# Edits to a minibinder against GldH

The target was the gliding motility lipoprotein GldH from Bacteroidota.

Target sequence: MRIVFPFLLLAVFLSACDNTRVYEKNRDFDGRHWDVNDTTAFEFEIKDTAQRYNLYCNLRNTVSFPYARLFVNYSLEDSTGKPLQKKLVQTFLFDQETGKPQGTSGLGDIYDHRIRLMGNHRFPYAGKYNMRFEQYMRTDTLEGILAVGLRVEKAVAE

Starting binder sequence: QSYEELKEIFKQFLKEQDEEFDEEIFEEFIEEYLEGGNSLDESPKKIFRSYVWWYYEKYGPEQ

A model of the two together, with the target as the first chain:
């Protein structure tokens, strides 16, 4: 671990930086469940209205999650709390036929998902916005969801 | 709430989702919902969550 290694390591860190990420935050659920009344909110800022953005819902589940399918309702709000867009999204956490876990495997039988909400989206003003997520399952206490989050990134041209 | 009040609330929920309301599908859902022993005096949002699950199970694409 010599001076050459620190310089190489620094260059690797700079190359590994996510240059498109504008915002990414996750909220952990201490009880390992997502309650229907827990409408998790994320405040973020947009500085460039000529830029297009991709928005995702980050989700972490355990293998013990009892359903293959997940419904999440999202509400994008302006700085006054007025809804700009509300939409129900559906995704599979497990393959419906095989039961095989989907997403990216983590430690401890955990799977991470990046659920696309919007692609190439333009925001109407520079400033603050809110994203709210609501679990849209048939149970009030949704067991096996460990975290939900928002990712906002710059949409890059091919 | 009444059947008609719930129908108007469903129209609003679906419009917010950029989805069309289909009265025959709504009637089919409500009939099955009530036959399953459920009641329309639950919150409209709770009933609508049941509708979403029911709809995708009946008409949704397979994975």
């Amino acid at each position: 671990m010599r001076i050459v290694f620190p310089f190489l390591l620094l260059a690797v860190f700079l190359s590994a930086c996510d240059n498109t990420r504008v915002y990414e935050k996750n909220r952990d659920f201490d009880g390992r469940h997502w309650d229907v009344n827990d409408t998790t909110a994320f405040e973020f800022e947009i500085k460039d209205t000529a830029q297009r953005y991709n928005l995702y819902c980050n989700l972490r589940n355990t293998v013990s999650f009892p359903y293959a399918r997940l419904f999440v309702n999202y509400s994008l709000e302006d700085s006054t709390g007025k809804p700009l867009q509300k939409k129900l999204v559906q995704t599979f956490l497990f393959d419906q036929e095989t039961g095989k876990p989907q997403g990216t495997s983590g430690l401890g039988d955990i799977y991470d998902h990046r659920i696309r909400l919007m692609g190439n989206h333009r925001f109407p003003y520079a400033g603050k916005y809110n994203m709210r997520f609501e679990q849209y399952m048939r149970t009030d206490t949704l067991e096996g969801i460990l975290a939900v989050g928002l990712r906002v990134e710059k949409a890059v041209a091919e | 709430q009444s059947y008609e009040e719930l129908k108007e609330i469903f129209k609003q929920f679906l419009k917010e989702q950029d989805e069309e309301f289909d009265e025959e599908i709504f009637e089919e859902f409500i009939e099955e919902y009530l036959e399953g022993g459920n009641s329309l005096d639950e919150s409209p949002k709770k009933i609508f969550r049941s509708y979403v699950w029911w709809y995708y199970e009946k008409y949704g694409p397979e994975q």

All structures and outcomes described here were computed from models of the binding interface, and none was measured.

## K46F/E57R

K46F/E57R ranked lower than the starting sequence, which remained the working design. In binder helix 3, E57 had formed a salt bridge with target R138, while K46 had only grazed target D140. The mutant could not be placed reliably on GldH. Repulsion between the new arginine and R138 is plausible, but neither edit was tested alone.

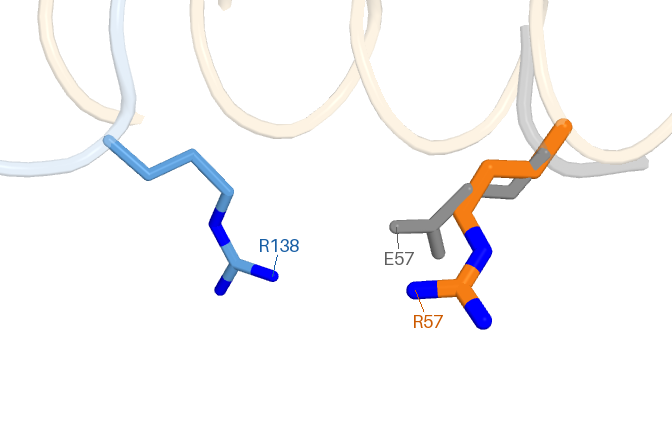
E57R and target R138, with the old side chain in gray, the new one in orange and the target residue in blue. In every panel, a dashed line is a polar contact in that particular model; some don't hold up in repeat predictions, and the text doesn't count them.

## K45M

K45M was predicted to bind more weakly and was dropped. The helix 3 lysine had lain against target Y136 and formed a salt bridge with target E134. Methionine offers a similarly long chain without the charge, and it left the binding mode uncertain, suggesting that the charge mattered.

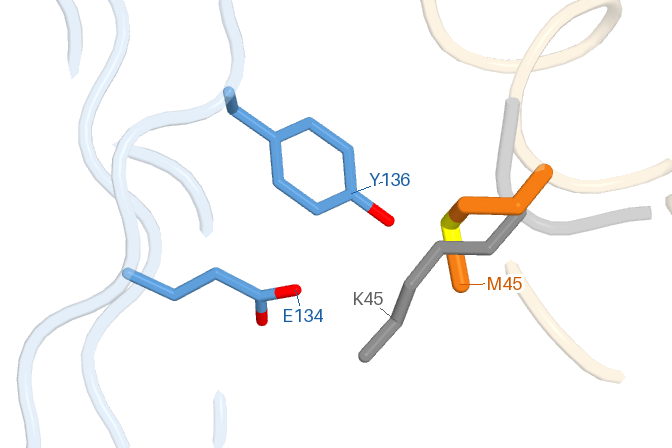
K45M beside target E134 and Y136.

## Q17L/E62D

Q17L/E62D left the ranking about the same and was not kept. In helix 1, Q17 had packed against target K87 and L88 and hydrogen-bonded to target N73 and the L88 backbone. Leucine lost those bonds and rested on target K86 and K87. Binder loop residue 62 traded a glancing contact with target Q96 for packing on F92, and binder R49 reached target V36. These gains and losses may have cancelled.

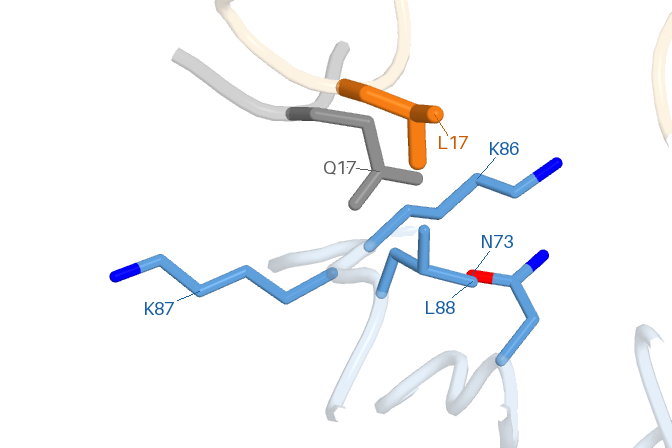
Q17L with target N73, K86, K87 and L88.

## R49L/P61A

R49L/P61A was expected to reduce affinity and was set aside. From helix 3, R49 had packed on target Y136, hydrogen-bonded to the M137 backbone and paired with D140, whereas binder loop residue P61 had hardly touched target R69. No dependable complex emerged. Leucine cannot make arginine's polar contacts, so R49L is the likelier cause, though it was not isolated.

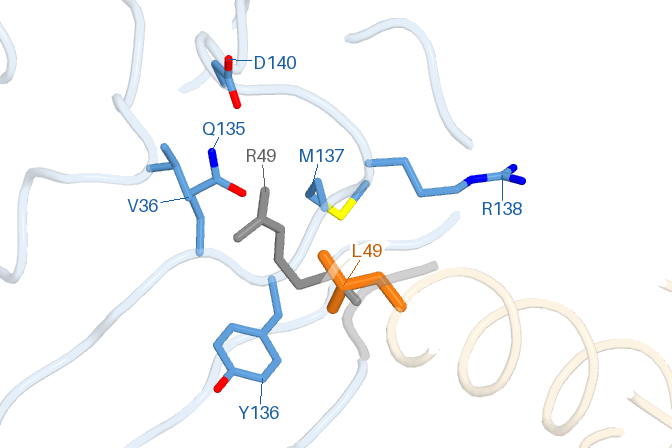
R49L among target residues including Y136, M137 and D140.

## L14S/Q17I

L14S/Q17I ranked far higher and became the working design. Both edits lay in helix 1, where position 14 had no consistent target contact before or after. I17 packed against target N73, L88 and Y136, and its backbone hydrogen-bonded to that of L88. The branched, nonpolar side chain may have seated this segment against the target strand, although an indirect contribution from L14S cannot be excluded.

Elsewhere, binder R49 gained packing on target M137, and binder Y56 replaced V52 against target L88. The salt bridges from binder E16 to target K86 and from binder E57 to target R138 disappeared, so neither seems to have been essential.

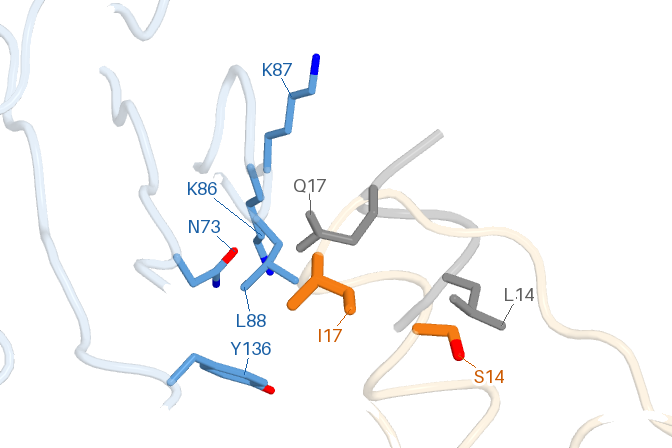
L14S/Q17I with target N73, K86, K87, L88 and Y136.

## D18E

D18E was predicted to bind more weakly than the new working design, so D18 stayed. This binder loop residue had brushed target K86 and K87, and glutamate brushed only K86. Its neighbour I17, however, lost its packing on target N73 and Y136 and its backbone bond to L88. The longer side chain may have shifted the adjoining backbone.

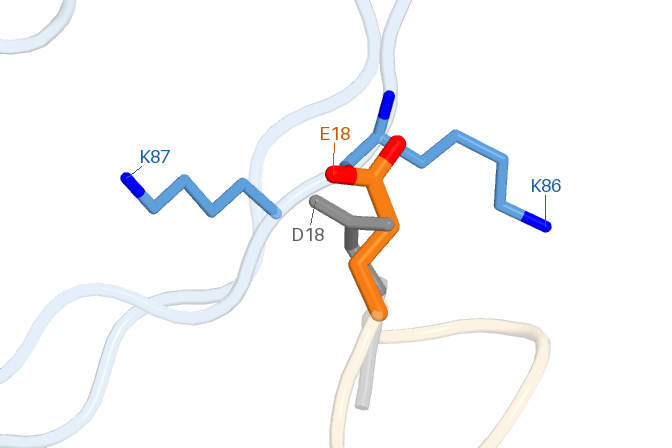
D18E near target K86 and K87.

## V52I/W53S

V52I/W53S was expected to enhance affinity, and both helix 3 edits were carried forward. I52 retained valine's contacts with target F71 and Y136 and added L88. W53 had covered target Y67, F71, M137 and R138, whereas serine only skimmed F71 and R138. Binder K46 also gained packing on target D140, as did binder Y56 on target R69. Isoleucine may have filled the hydrophobic patch better, or removing tryptophan may have let the helix settle.

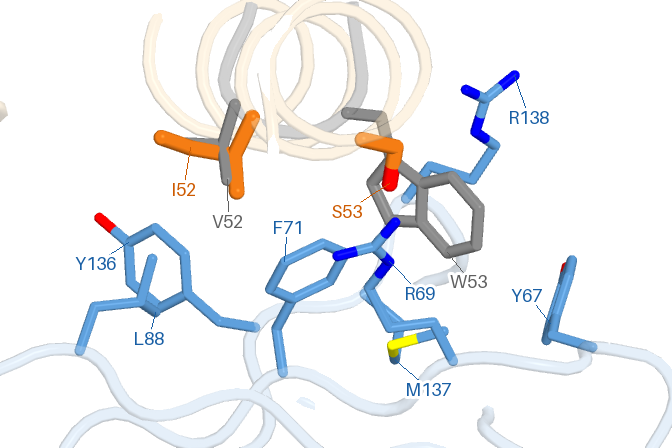
V52I/W53S with target residues including F71, L88, Y136 and R138.

## K45H/R49Y

K45H/R49Y ranked far lower and was discarded. The edits removed the helix 3 side chains that had formed salt bridges with target E134 and D140, and the mutant had no trustworthy placement. Histidine is mostly uncharged at neutral pH and tyrosine is neutral, so losing positive charge opposite these acids is a reasonable explanation.

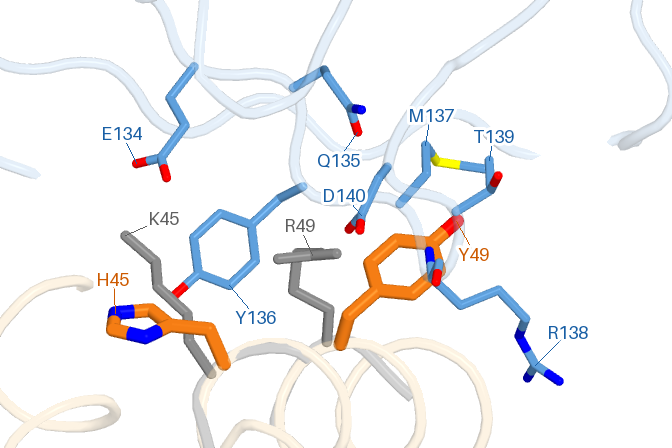
K45H/R49Y laid onto the earlier design's pose, with target residues including E134, Y136 and D140.

## E57L

With E57L, predicted binding was weaker, and the glutamate was retained. At this stage the helix 3 residue made only marginal contact with target R69, and leucine made equally little with target Q96. These contacts do not explain the decline.

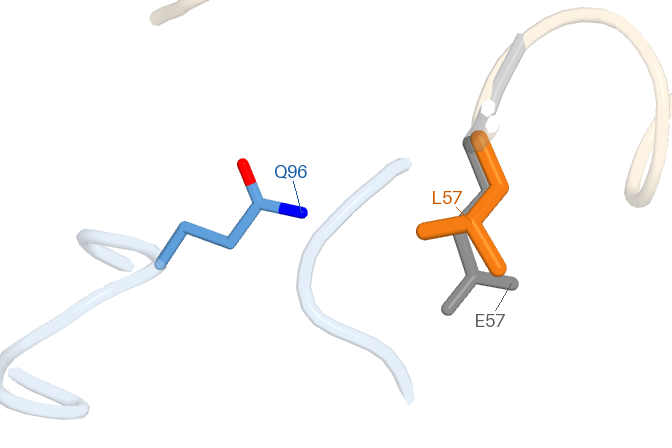
E57L near target Q96.

## F48H

F48H was predicted to bind more tightly and joined the working design. The helix 3 phenylalanine had packed against target Y136. Histidine preserved that packing and added a hydrogen bond to the same residue, while binder I17 moved off Y136 and gained target K87. The benefit probably came from offering the tyrosine a ring that could also act as a polar partner.

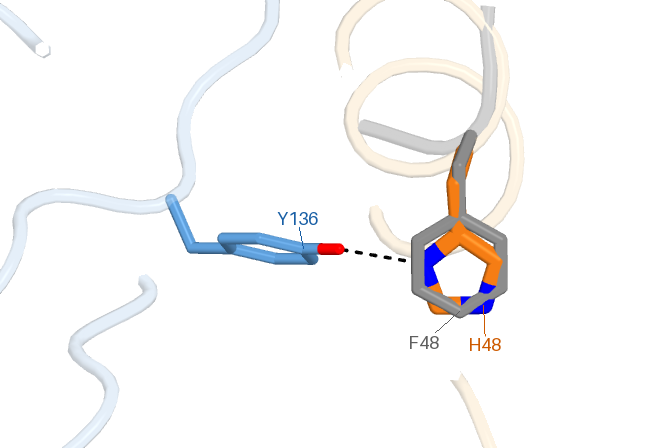
F48H beside target Y136.

## S53A

S53A made no appreciable difference to the ranking, and S53 stayed. Serine and alanine at this helix 3 position both scarcely reached target F71 and R138, which suggests that the hydroxyl contributed little.

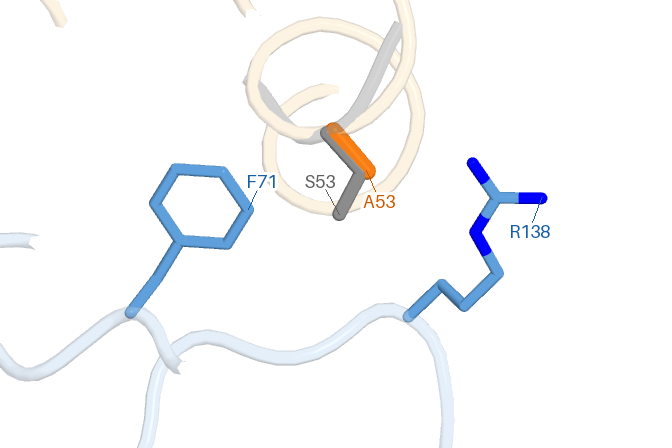
S53A with target F71 and R138.

## R49K/E57Q

R49K/E57Q was expected to reduce affinity and was not adopted. In helix 3, K49 packed on target Y136, M137 and R138, but lacked arginine's V36 contact, hydrogen bond to the M137 backbone and salt bridge with D140. Binder position 57 remained peripheral, grazing target R69 and Q96 instead of R138. Arginine's branched guanidinium group may supply a geometry that charge alone cannot, though E57Q could also have contributed.

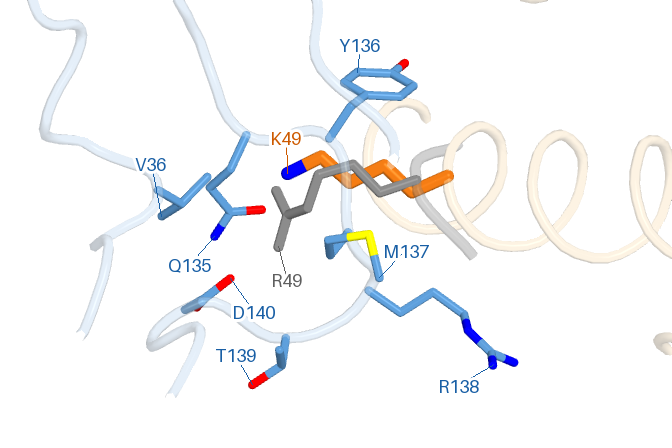
R49K among target residues including V36, Y136, M137, R138 and D140.

## K45E/K46E

Much weaker binding was predicted for K45E/K46E, so both helix 3 lysines stayed. Binder K45 had paired with target E134, and binder K46 by now paired with target D140. The mutant could not be positioned with confidence, probably because reversing the charges replaced attraction with repulsion.

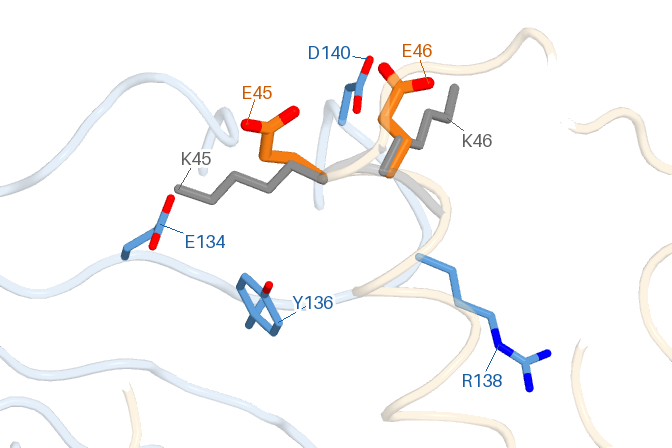
K45E/K46E laid onto the earlier design's pose, with target E134, Y136, R138 and D140.

## R49F

R49F ranked far below the working design and was dropped. The binder arginine had packed on target V36, Y136 and M137 while bonding to the M137 backbone and D140. A phenyl ring can make neither polar interaction, and no reliable binding mode was found. This single edit supported the importance of R49 that the paired edits had only suggested.

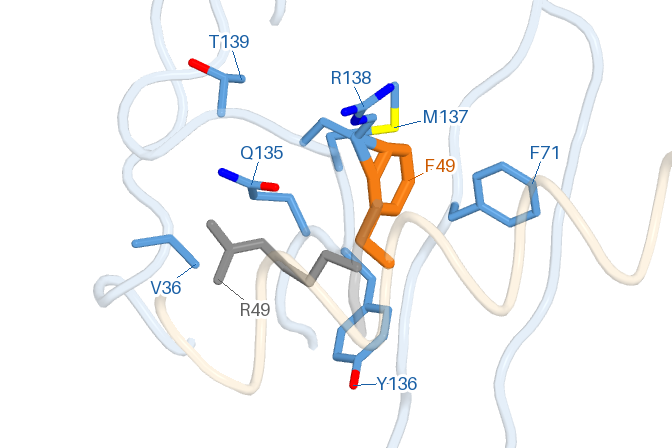
R49F with target residues including V36, F71, Y136 and M137.

## E57D

E57D left expected affinity essentially unchanged and was not carried forward. The helix 3 glutamate had lightly touched target R138, and aspartate lightly touched R69 and R138. A backbone hydrogen bond also appeared between binder Y56 and target R69. Since every mutant that removed the negative charge at binder position 57 ranked lower, a loose attraction to these arginines may help, although only E57L removed it in isolation.

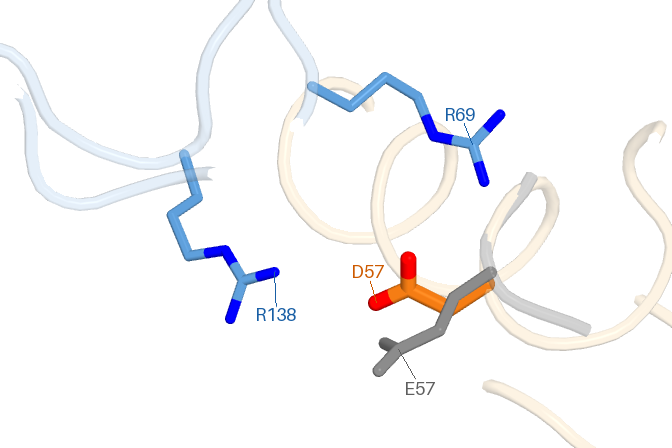
E57D near target R69 and R138.

## S50H

S50H ranked about level with the working design and was not kept. In helix 3, histidine packed against target R138, which serine had hardly reached, and the backbone hydrogen bond between binder Y56 and target R69 appeared again. The added contacts brought no clear predicted benefit.

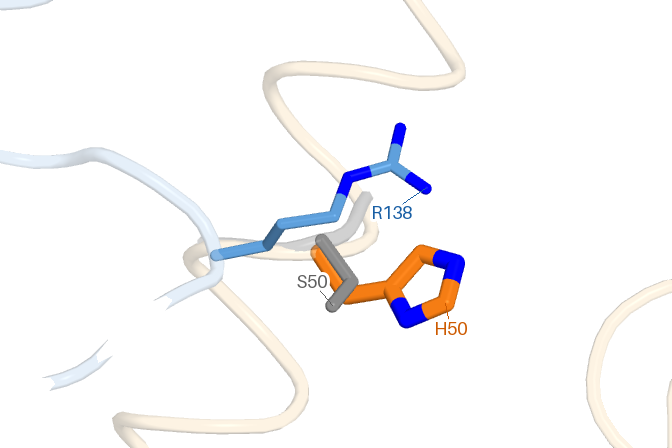
S50H beside target R138.

## L14S/Q17I/F48H/V52I/W53S

The best design overall carried L14S/Q17I/F48H/V52I/W53S. It ranked far higher than the start, and its interface was predicted with confidence.

Final binder sequence: QSYEELKEIFKQFSKEIDEEFDEEIFEEFIEEYLEGGNSLDESPKKIHRSYISWYYEKYGPEQ

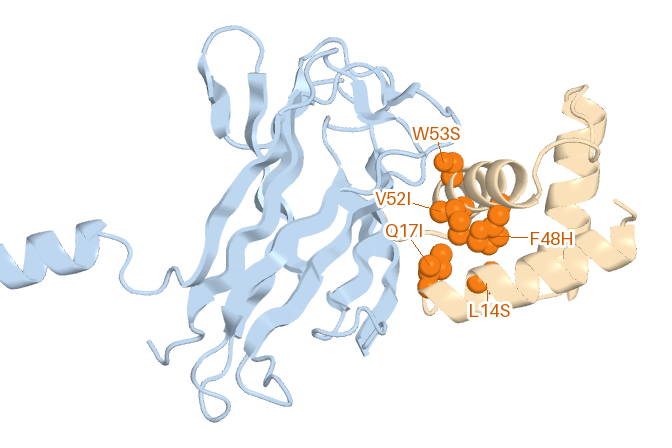
The whole final complex, with GldH in pale blue, the binder in pale orange and side chains that differ from the start as orange spheres.

## What GldH wants from a binder

The predictions favored positive charge on binder helix 3 opposite the target's acids, with K45 facing target E134, and K46 and R49 facing target D140. Single edits supported lysine at 45 and arginine at 49, while K46 was only changed in pairs.

Beside these charges, they favored a hydrogen-bonding ring, binder H48, against target Y136. The best design also had branched, nonpolar side chains at binder positions 17 and 52, with I17 on target K87 and L88 and I52 on target F71, L88 and Y136. A small serine or alanine sufficed at binder position 53. Each isoleucine arrived with another edit, so its own share is uncertain.

Binder Y56 lay across target R69, F71, L88 and Q90, binder E19 rested on target L88, and binder Q63 engaged target F92 and the F94 to Q96 loop. These binder positions were never varied, so their preferences are unknown.

The predictions argued against neutralizing or reversing the basic cluster on helix 3, replacing R49 with a nonpolar or aromatic residue (or probably even lysine), lengthening D18 to glutamate, and giving up the acid at binder position 57.